Changes to a minibinder against a putative oxidoreductase

The target was a putative oxidoreductase from Enterobacteriaceae.

Target sequence: MNRFIMANSQQCLGCHACEVACVMAHNDERHVLTPQRYQPRITVIKHQYQRSAVTCHHCEDAPCARSCPNGAIAHINDSVQVNAQKCIGCKSCVVACPFGTMQMILTPVASNQFKASAHKCDLCQGRENGPACVENCPADALQLITEASLTRLAKTRRLRTARQEIRPWHTVDTERSGATRSKVERMQATPPRGEPDKLAIEARKTTFEEIYLPFRTSAGGA

Starting binder sequence: QSFLEEFKKVMREDYKEDNEEKALKFRDGVIDALEKFEEKNPGKPVDLKALLEDIKKIAKEVLSQ

Predicted starting complex, target first:
Amino acid sequence: MNRFIMANSQQCLGCHACEVACVMAHNDERHVLTPQRYQPRITVIKHQYQRSAVTCHHCEDAPCARSCPNGAIAHINDSVQVNAQKCIGCKSCVVACPFGTMQMILTPVASNQFKASAHKCDLCQGRENGPACVENCPADALQLITEASLTRLAKTRRLRTARQEIRPWHTVDTERSGATRSKVERMQATPPRGEPDKLAIEARKTTFEEIYLPFRTSAGGA
Amino acid sequence: QSFLEEFKKVMREDYKEDNEEKALKFRDGVIDALEKFEEKNPGKPVDLKALLEDIKKIAKEVLSQ
């Protein structure tokens, strides 16, 4: 199962640190940086009062890979990767991406000669500390999501579902069929007196909190 | 030099309609840091490592309030 970077828009400051970190991780600092060389693979988007970083989802059934006529986009190491040497610059992958995270960039190859290639997040493969955007987010708004992360989320949600089926006192059953009622009646044990309904409170938690909270203590390592 | 002007422009546009005190303090802090870099290093290429550390420092200061 492919890995990807998840963003929490509720915590994002819009600070662009992730963009700078991405450029640093993919460029030699000894070169003069021009606007043309500043090509982050993650983009901070703001609309009104909402801010989020947007980058490649590393799709399991990747539209960008299916659209590529020369096999330049492939699944490698639980990710979707671009082989620039095979890229012919056709832009099919840009059109195919439903998230707008595939770009075409021009790289100089000689005087007045440029090569166009597909450009997207590569999860900073080979980088010892993992994705640079995650490492350098000061608000802990970015997290690398793995199969293990999704397994923990699913386990947490199954526990919440089981609690609701065992103690469904906030569910009104307007149908009085005997088979349904007898099962529901056995499950409707009286909740503890004086306590707020913790199952209803937990059901309002967002998917982001269920994934990110276990990892907050590792934020920054810096 | 045009990179710094573009980055300052992005910061101003991203927060143009923002009314949250922490967001505006962050914007102003980053713009101020970029202007101080320009004054100290006229015509010099941007040091991305220094920029990143300034952004992170200002963000952490704002978040701790």

All structures here, and every gain, loss or lack of change in binding, were computed rather than measured.

Design 1 made the change Phe26→Ile in helix 2 of the starting binder, the initial reference. It was predicted to strengthen binding. Phenylalanine had rested against target Cys15, whereas isoleucine reached both Cys15 and Leu13, suggesting that a branched aliphatic side chain fitted this hydrophobic loop better than a flat ring. In binder helix 1, Met11 gained contact with target His16 and the Val10 backbone hydrogen-bonded to target Lys46, while Asp14 lost its bonds to both. Design 1 became the reference.

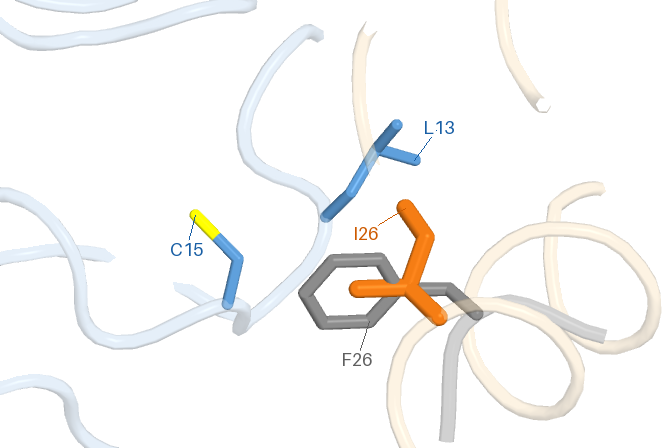
Phe26→Ile beside target Leu13 and Cys15, with the old side chain in gray, the new one in orange and target residues in blue. Each close-up shows one of several predicted models, with close polar atoms joined by dashes; the text goes by what most predictions agree on, which may be fewer bonds.

Design 2 combined Phe3→Glu in helix 1 with Lys16→Phe in the first loop, and was predicted to weaken binding. Phe3 had lain against target Val32 and Tyr38, but glutamate only grazed Tyr38. The new Phe16 offered little in return, just brushing target Tyr49. Trading a hydrophobic contact for a charge at position 3 was the likelier cost, although the changes were not separated. Neither was kept.

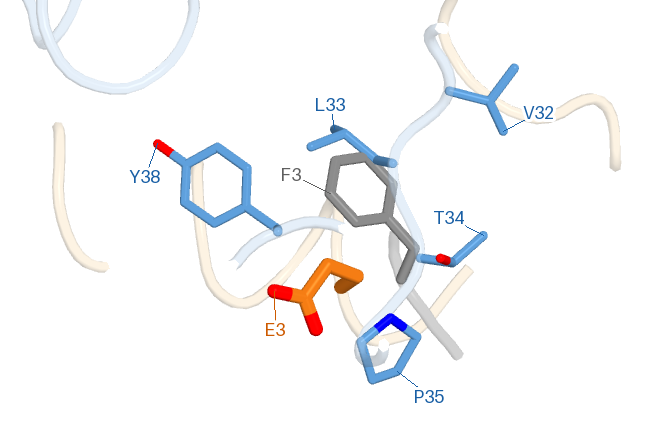
Phe3→Glu with target Val32, Leu33, Pro35 and Tyr38.

Design 3 carried Glu17→Lys in the first loop, with Leu48→Asp and Leu63→Glu at opposite ends of helix 3. Predicted binding weakened sharply. In the reference, Leu48 sat among target Val20, Val23, Met24, Arg30 and Val32, Leu63 met target Leu13 and Ala139, and Glu17 touched target Tyr49. The variant could not be placed reliably, so its contacts were unknown. Carboxylates would plausibly be costly to bury in those largely nonpolar patches. Design 1 remained the reference.

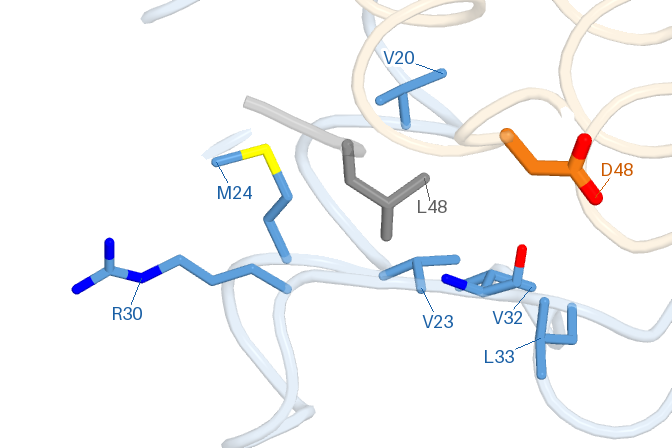
Leu48→Asp superimposed on the reference pose, near target Val20, Val23, Met24, Arg30 and Val32.

Design 4 introduced Lys16→Asp and Asn19→Leu in the first loop and Lys60→His in helix 3. Together they were predicted to weaken binding. Neither loop position had a lasting target contact before or after, and His60 touched target Pro138 as lysine had. The binder shifted, however, gaining helix 2 contacts while its Phe3 left target Tyr38 and its Phe7 left target Val20. The local contacts did not explain the movement, and the changes were dropped.

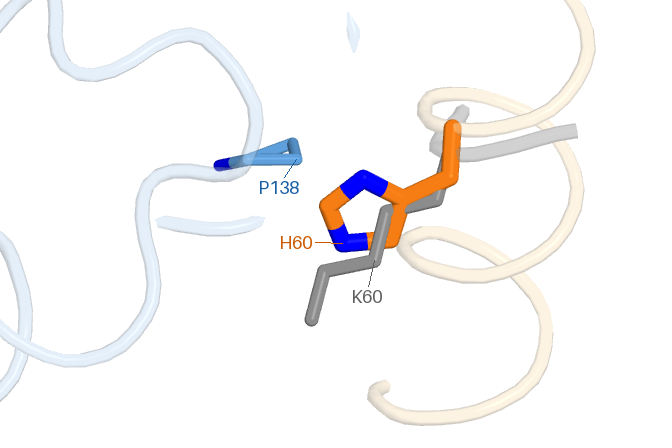
Lys60→His next to target Pro138.

In design 5, Asn19→His, Pro45→Arg and Leu48→His were predicted to weaken binding greatly. His19 picked up target Tyr49, and position 45, in the second loop, moved from target His31 and Leu33 to Val32. His48 touched target Met24 and Leu33 but lacked leucine's wider contacts and its backbone hydrogen bond to target Arg30. A polar ring at this hydrophobic site, or the loss of proline's rigidity, may have been responsible. The reference stood.

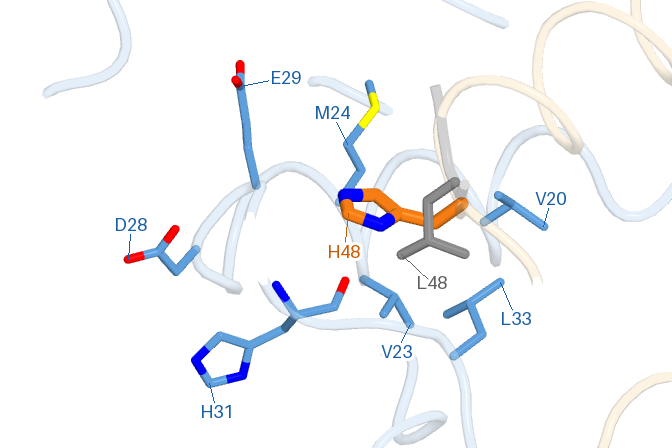
Leu48→His among target Val20, Val23, Met24, His31 and Leu33.

Design 6 brought together Ile26→Lys, Asp47→Phe and Ala59→Glu. Binding was predicted to be much weaker, and no dependable bound arrangement emerged. Ile26 had covered target Leu13 and Cys15, Ala59 in helix 3 had sat against target Pro138, and Asp47 had only skimmed target Arg30 and His31. Placing charges at two nonpolar contacts was a reasonable explanation, though no single change could be blamed. All three were discarded.

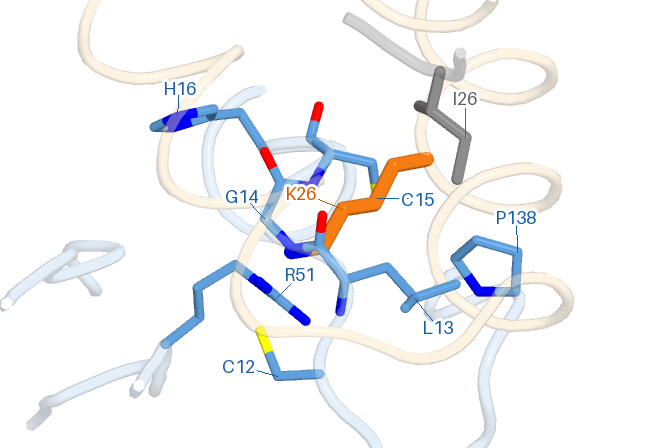
Ile26→Lys superimposed on the reference pose, near target Leu13, Cys15, Arg51 and Pro138.

Design 7 paired Glu35→Asp in helix 2 with Leu63→Ala, leaving predicted binding essentially unchanged. Position 35 had no persistent target contact in either form. Ala63 still reached target Leu13 but no longer Ala139, so the full bulk of leucine appeared dispensable at this end of helix 3. The pair was not carried forward.

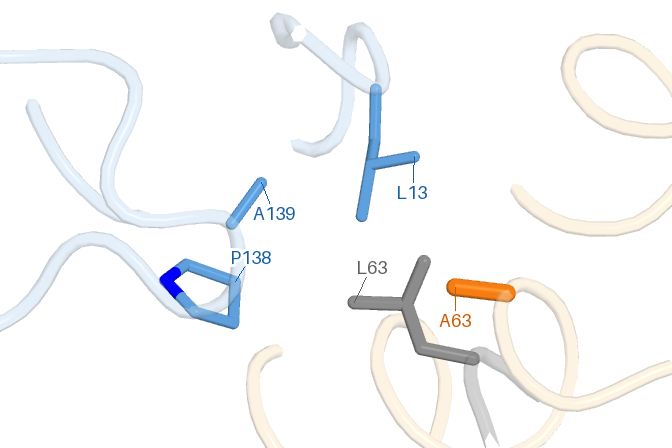
Leu63→Ala with target Leu13, Pro138 and Ala139.

Design 8 tried Phe3→Tyr and Leu48→Tyr, which were predicted to weaken binding. Position 3 exchanged target Val32 and Tyr38 for Pro35. Tyr48 kept target Val20 and Met24 and reached Leu33 and Tyr38, and its backbone hydrogen bond moved from target Arg30 to His31. The whole binder shifted, perhaps to accommodate the larger side chains, and its Glu6 and Val10 lost their target contacts. Design 1 stayed as the reference.

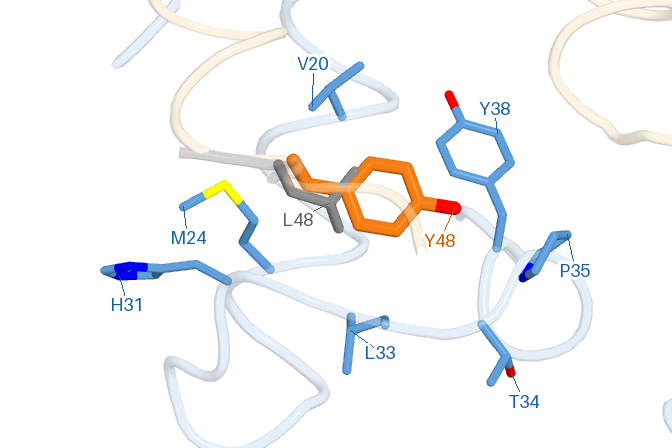
Leu48→Tyr among target Val20, Met24, His31, Leu33 and Tyr38.

Design 9 made the single change Leu63→Gln. It was predicted to weaken binding. Glutamine still touched target Leu13 and Ala139, while the distant backbone hydrogen bond from binder Val10 to target Lys46 disappeared. That bond had also gone in design 7 without a net penalty. Since alanine had been tolerated there, a polar amide against a nonpolar patch seemed the more likely problem. Leu63 was retained.

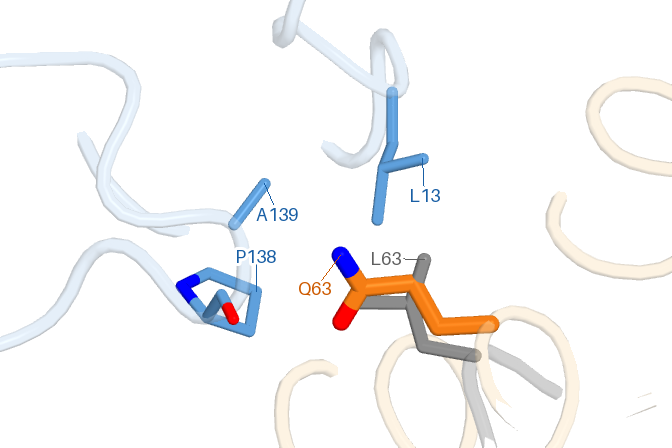
Leu63→Gln with target Leu13, Pro138 and Ala139.

Design 10 tested Ile55→Ser alone, in the middle of helix 3, and a large weakening of binding was predicted. Isoleucine had pressed against target Cys15 and Ala17, which the small, polar serine hardly reached. The binder shifted, and its Val10 and Leu48 also lost contacts. This suggested that hydrophobic bulk at position 55 helped seat the whole binder. Ile55 stayed.

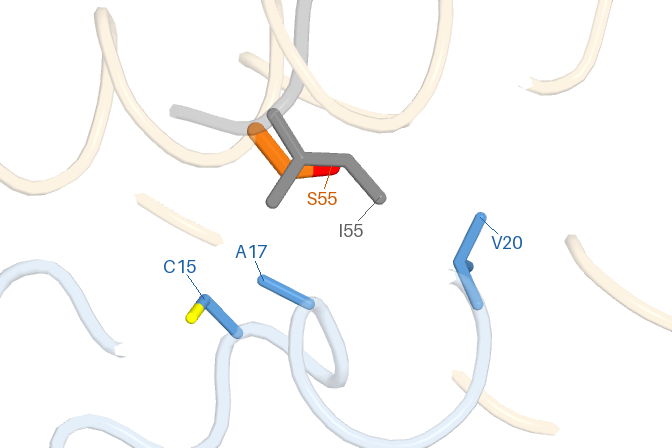
Ile55→Ser facing target Cys15, Ala17 and Val20.

Design 11 contained Glu13→Asp, Glu17→His and Asp47→Asn. The predicted effect on binding was neutral. Position 13 grazed target Lys46 before and after, His17 touched target Tyr49 more lightly than glutamate had, and position 47 stayed in marginal contact around target His31. These sites seemed to lie at the rim of the interface, where side chains often have room to vary. The reference did not change.

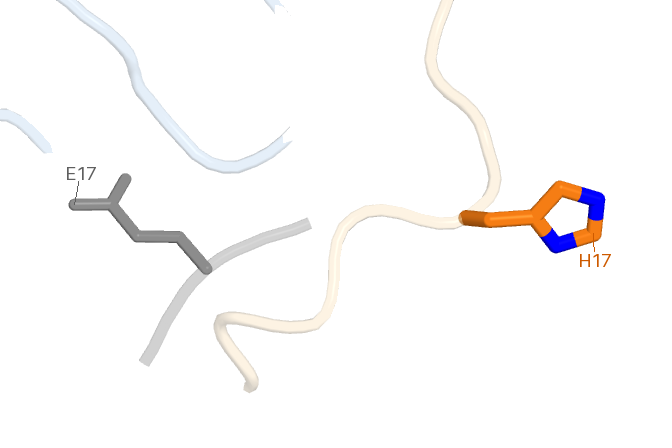
Glu17→His with the earlier binder superimposed on the new pose and no target residue near enough to be drawn.

Design 12 combined Asp14→Gln at the end of helix 1 with Glu17→Asp and Leu48→Ala. The set was predicted to strengthen binding. Asp14 had lacked a stable contact in the reference, but the longer glutamine, whose amide can donate hydrogen bonds, bonded to the backbone of target Val44 and Lys46. Its own backbone also bonded to Lys46. Asp17 only brushed target Lys46 and Tyr49, while binder Asp18 gained a salt bridge to Lys46. Ala48 settled against target Met24, His31 and Leu33, with a backbone hydrogen bond to His31 instead of Arg30. The added polar bonds may have helped, but no change was isolated. All three were kept, and design 12 became the reference.

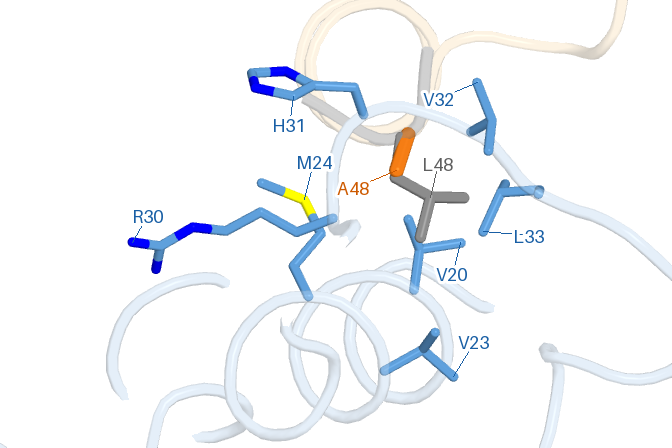
Leu48→Ala among target Val20, Met24, Arg30, His31 and Leu33.

In design 13, Val10→Arg in helix 1 made no appreciable difference to predicted binding. Valine had scarcely met target His16, and arginine formed a salt bridge with target Glu19. The cost of desolvating the charges and ordering a flexible side chain may have cancelled the benefit of the ion pair. Val10 was retained.

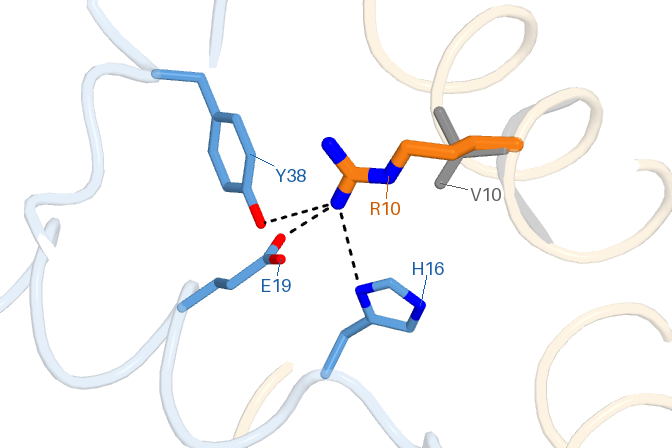
Val10→Arg with target His16, Glu19 and Tyr38.

Design 14 introduced Gln14→Thr, Lys16→Gly and Ala48→Leu, and binding was predicted to stay about the same. Thr14 hydrogen-bonded to target His16 in place of Val44 and Lys46, and position 16 remained marginal. Leu48 touched target Val20 and Met24 without the backbone bond to His31. Binder Asp18 lost its salt bridge to target Lys46, while binder Val10 and Leu52 gained packing. The gains and losses apparently balanced, and design 12 remained the reference.

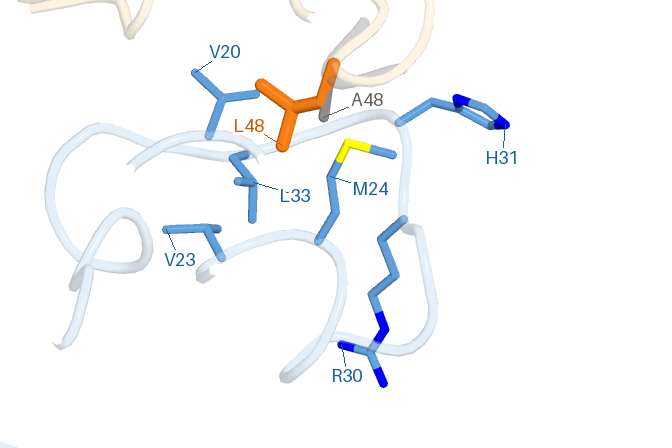
Ala48→Leu among target Val20, Met24, His31 and Leu33.

Design 15 carried Glu20→Leu in the first loop, Asp47→Glu and Ala59→Leu. These were predicted to weaken binding severely, and the variant had no reliable placement on the target. Glu20 had formed a salt bridge with target Arg51, which leucine could not make, and a larger residue at position 59 may have crowded target Pro138. Asp47 had only skimmed target His31, making it a less likely cause. None of the changes was kept.

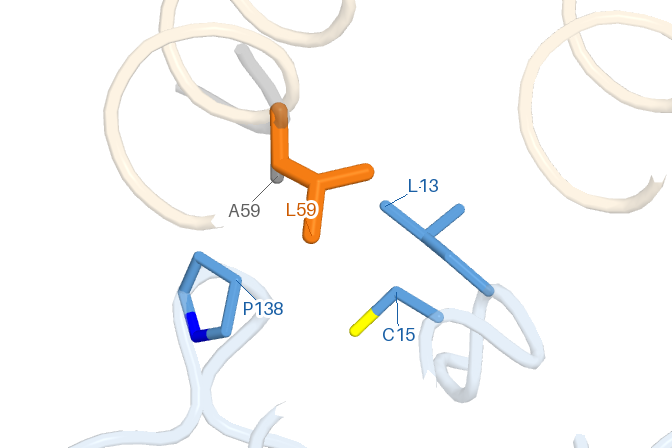
Ala59→Leu near target Leu13, Cys15 and Pro138.

Design 16 paired Phe7→Met in helix 1 with Asn19→Pro in the first loop. Predicted binding strengthened. Met7 kept only target His16, where phenylalanine had also reached Val20 and Tyr38, while Pro19 rested on target Tyr49, which asparagine had merely grazed. Binder Tyr15 gained a hydrogen bond to target His16 and packing against His16 and Lys46, although it lost its bond to the target Leu13 backbone, and binder Glu20 lost its salt bridge. Proline may have stiffened the loop in a useful shape, or flexible methionine may have let helix 1 settle differently. Both were carried forward, with design 16 as the reference.

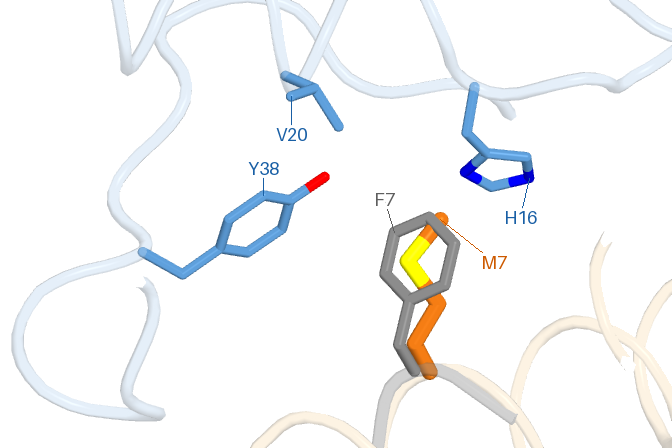
Phe7→Met with target His16, Val20 and Tyr38.

Design 17 made Met11→Tyr in helix 1, with Val46→Trp and Asp47→Gln in the second loop. The combination was predicted to weaken binding substantially. Tyr11 kept methionine's contact with target His16 and added a hydrogen bond to the Cys15 backbone, but binder Tyr15 lost its hold on His16, possibly through competition between the rings. Trp46 preserved the backbone bond to target Leu33 but lost valine's packing against it, and position 47 stayed peripheral. The reference was unchanged.

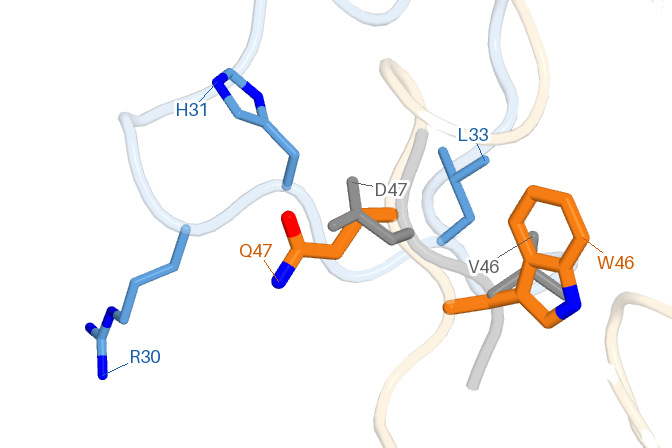
Val46→Trp and Asp47→Gln beside target Arg30, His31 and Leu33.

Design 18 combined Ile26→Phe with Lys49→Ile and Leu51→Trp in helix 3. Much weaker binding was predicted. Phe26 kept target Cys15 but lost Leu13, mirroring design 1. Ile49 added target His31 to the Met24 contact, and Trp51 pressed on target Val20 and Leu33, which leucine had hardly reached. The binder shifted, breaking the hydrogen bonds from its Gln14 to target Val44 and its Tyr15 to target His16. The extra bulk may have displaced it, and the changes were discarded.

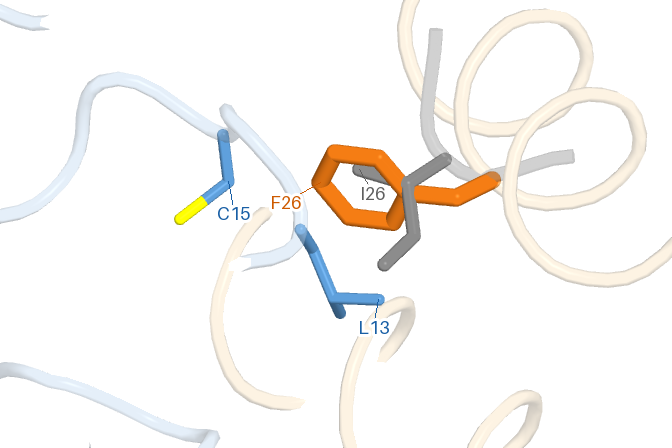
Ile26→Phe beside target Leu13 and Cys15.

Design 16 was the best overall, with a confidently modelled interface and much stronger predicted binding than the start. It carried Phe7→Met, Asp14→Gln, Glu17→Asp, Asn19→Pro, Phe26→Ile and Leu48→Ala.

Final binder sequence: QSFLEEMKKVMREQYKDDPEEKALKIRDGVIDALEKFEEKNPGKPVDAKALLEDIKKIAKEVLSQ

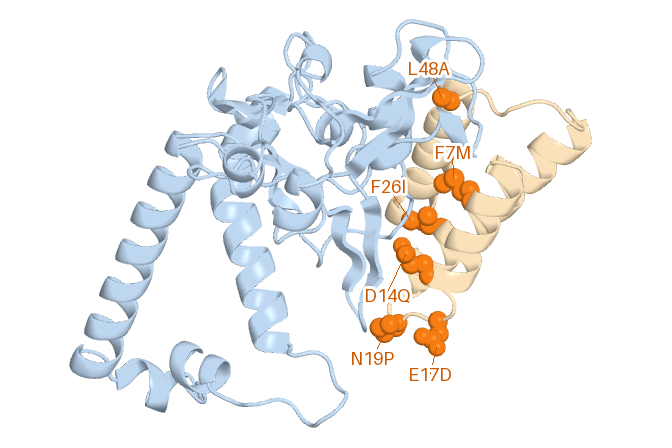
The final complex, with the target in pale blue, the binder in pale orange and side chains that differ from the start as orange spheres.

Against this target, the predictions favored a closely fitted aliphatic face. Binder Ile26 and Ile55 covered target Leu13, Cys15 and Ala17, and each was supported by a single-change comparison. Binder Leu52, never varied, lay against target Ala17, Val20, Ala21, Met24 and Asn136. The favored designs kept a small Ala59 against target Pro138, a nonpolar residue at position 63 beside target Leu13, and Phe3 against target Tyr38. Position 48, by target Met24, accepted alanine or leucine, whereas designs with aspartate, histidine or tyrosine there fared worse, always alongside other changes.

The predictions also favored a polar network from the end of helix 1 and the first loop. Binder Gln14 bonded to the target Val44 backbone, Tyr15 to target Gly14 and His16, and an acidic Asp18 paired with target Lys46 and Arg51. Next to these, binder Met7 met target His16 and Pro19 met target Tyr49. At the other edge, the backbones of binder Val46 and Ala48 bonded to those of target Leu33 and His31. The predictions argued against polar or charged residues on the hydrophobic face and, less directly, against added bulk at binder positions 11, 46, 51 and 59. A new salt bridge or a larger side chain was not in itself enough to strengthen predicted binding.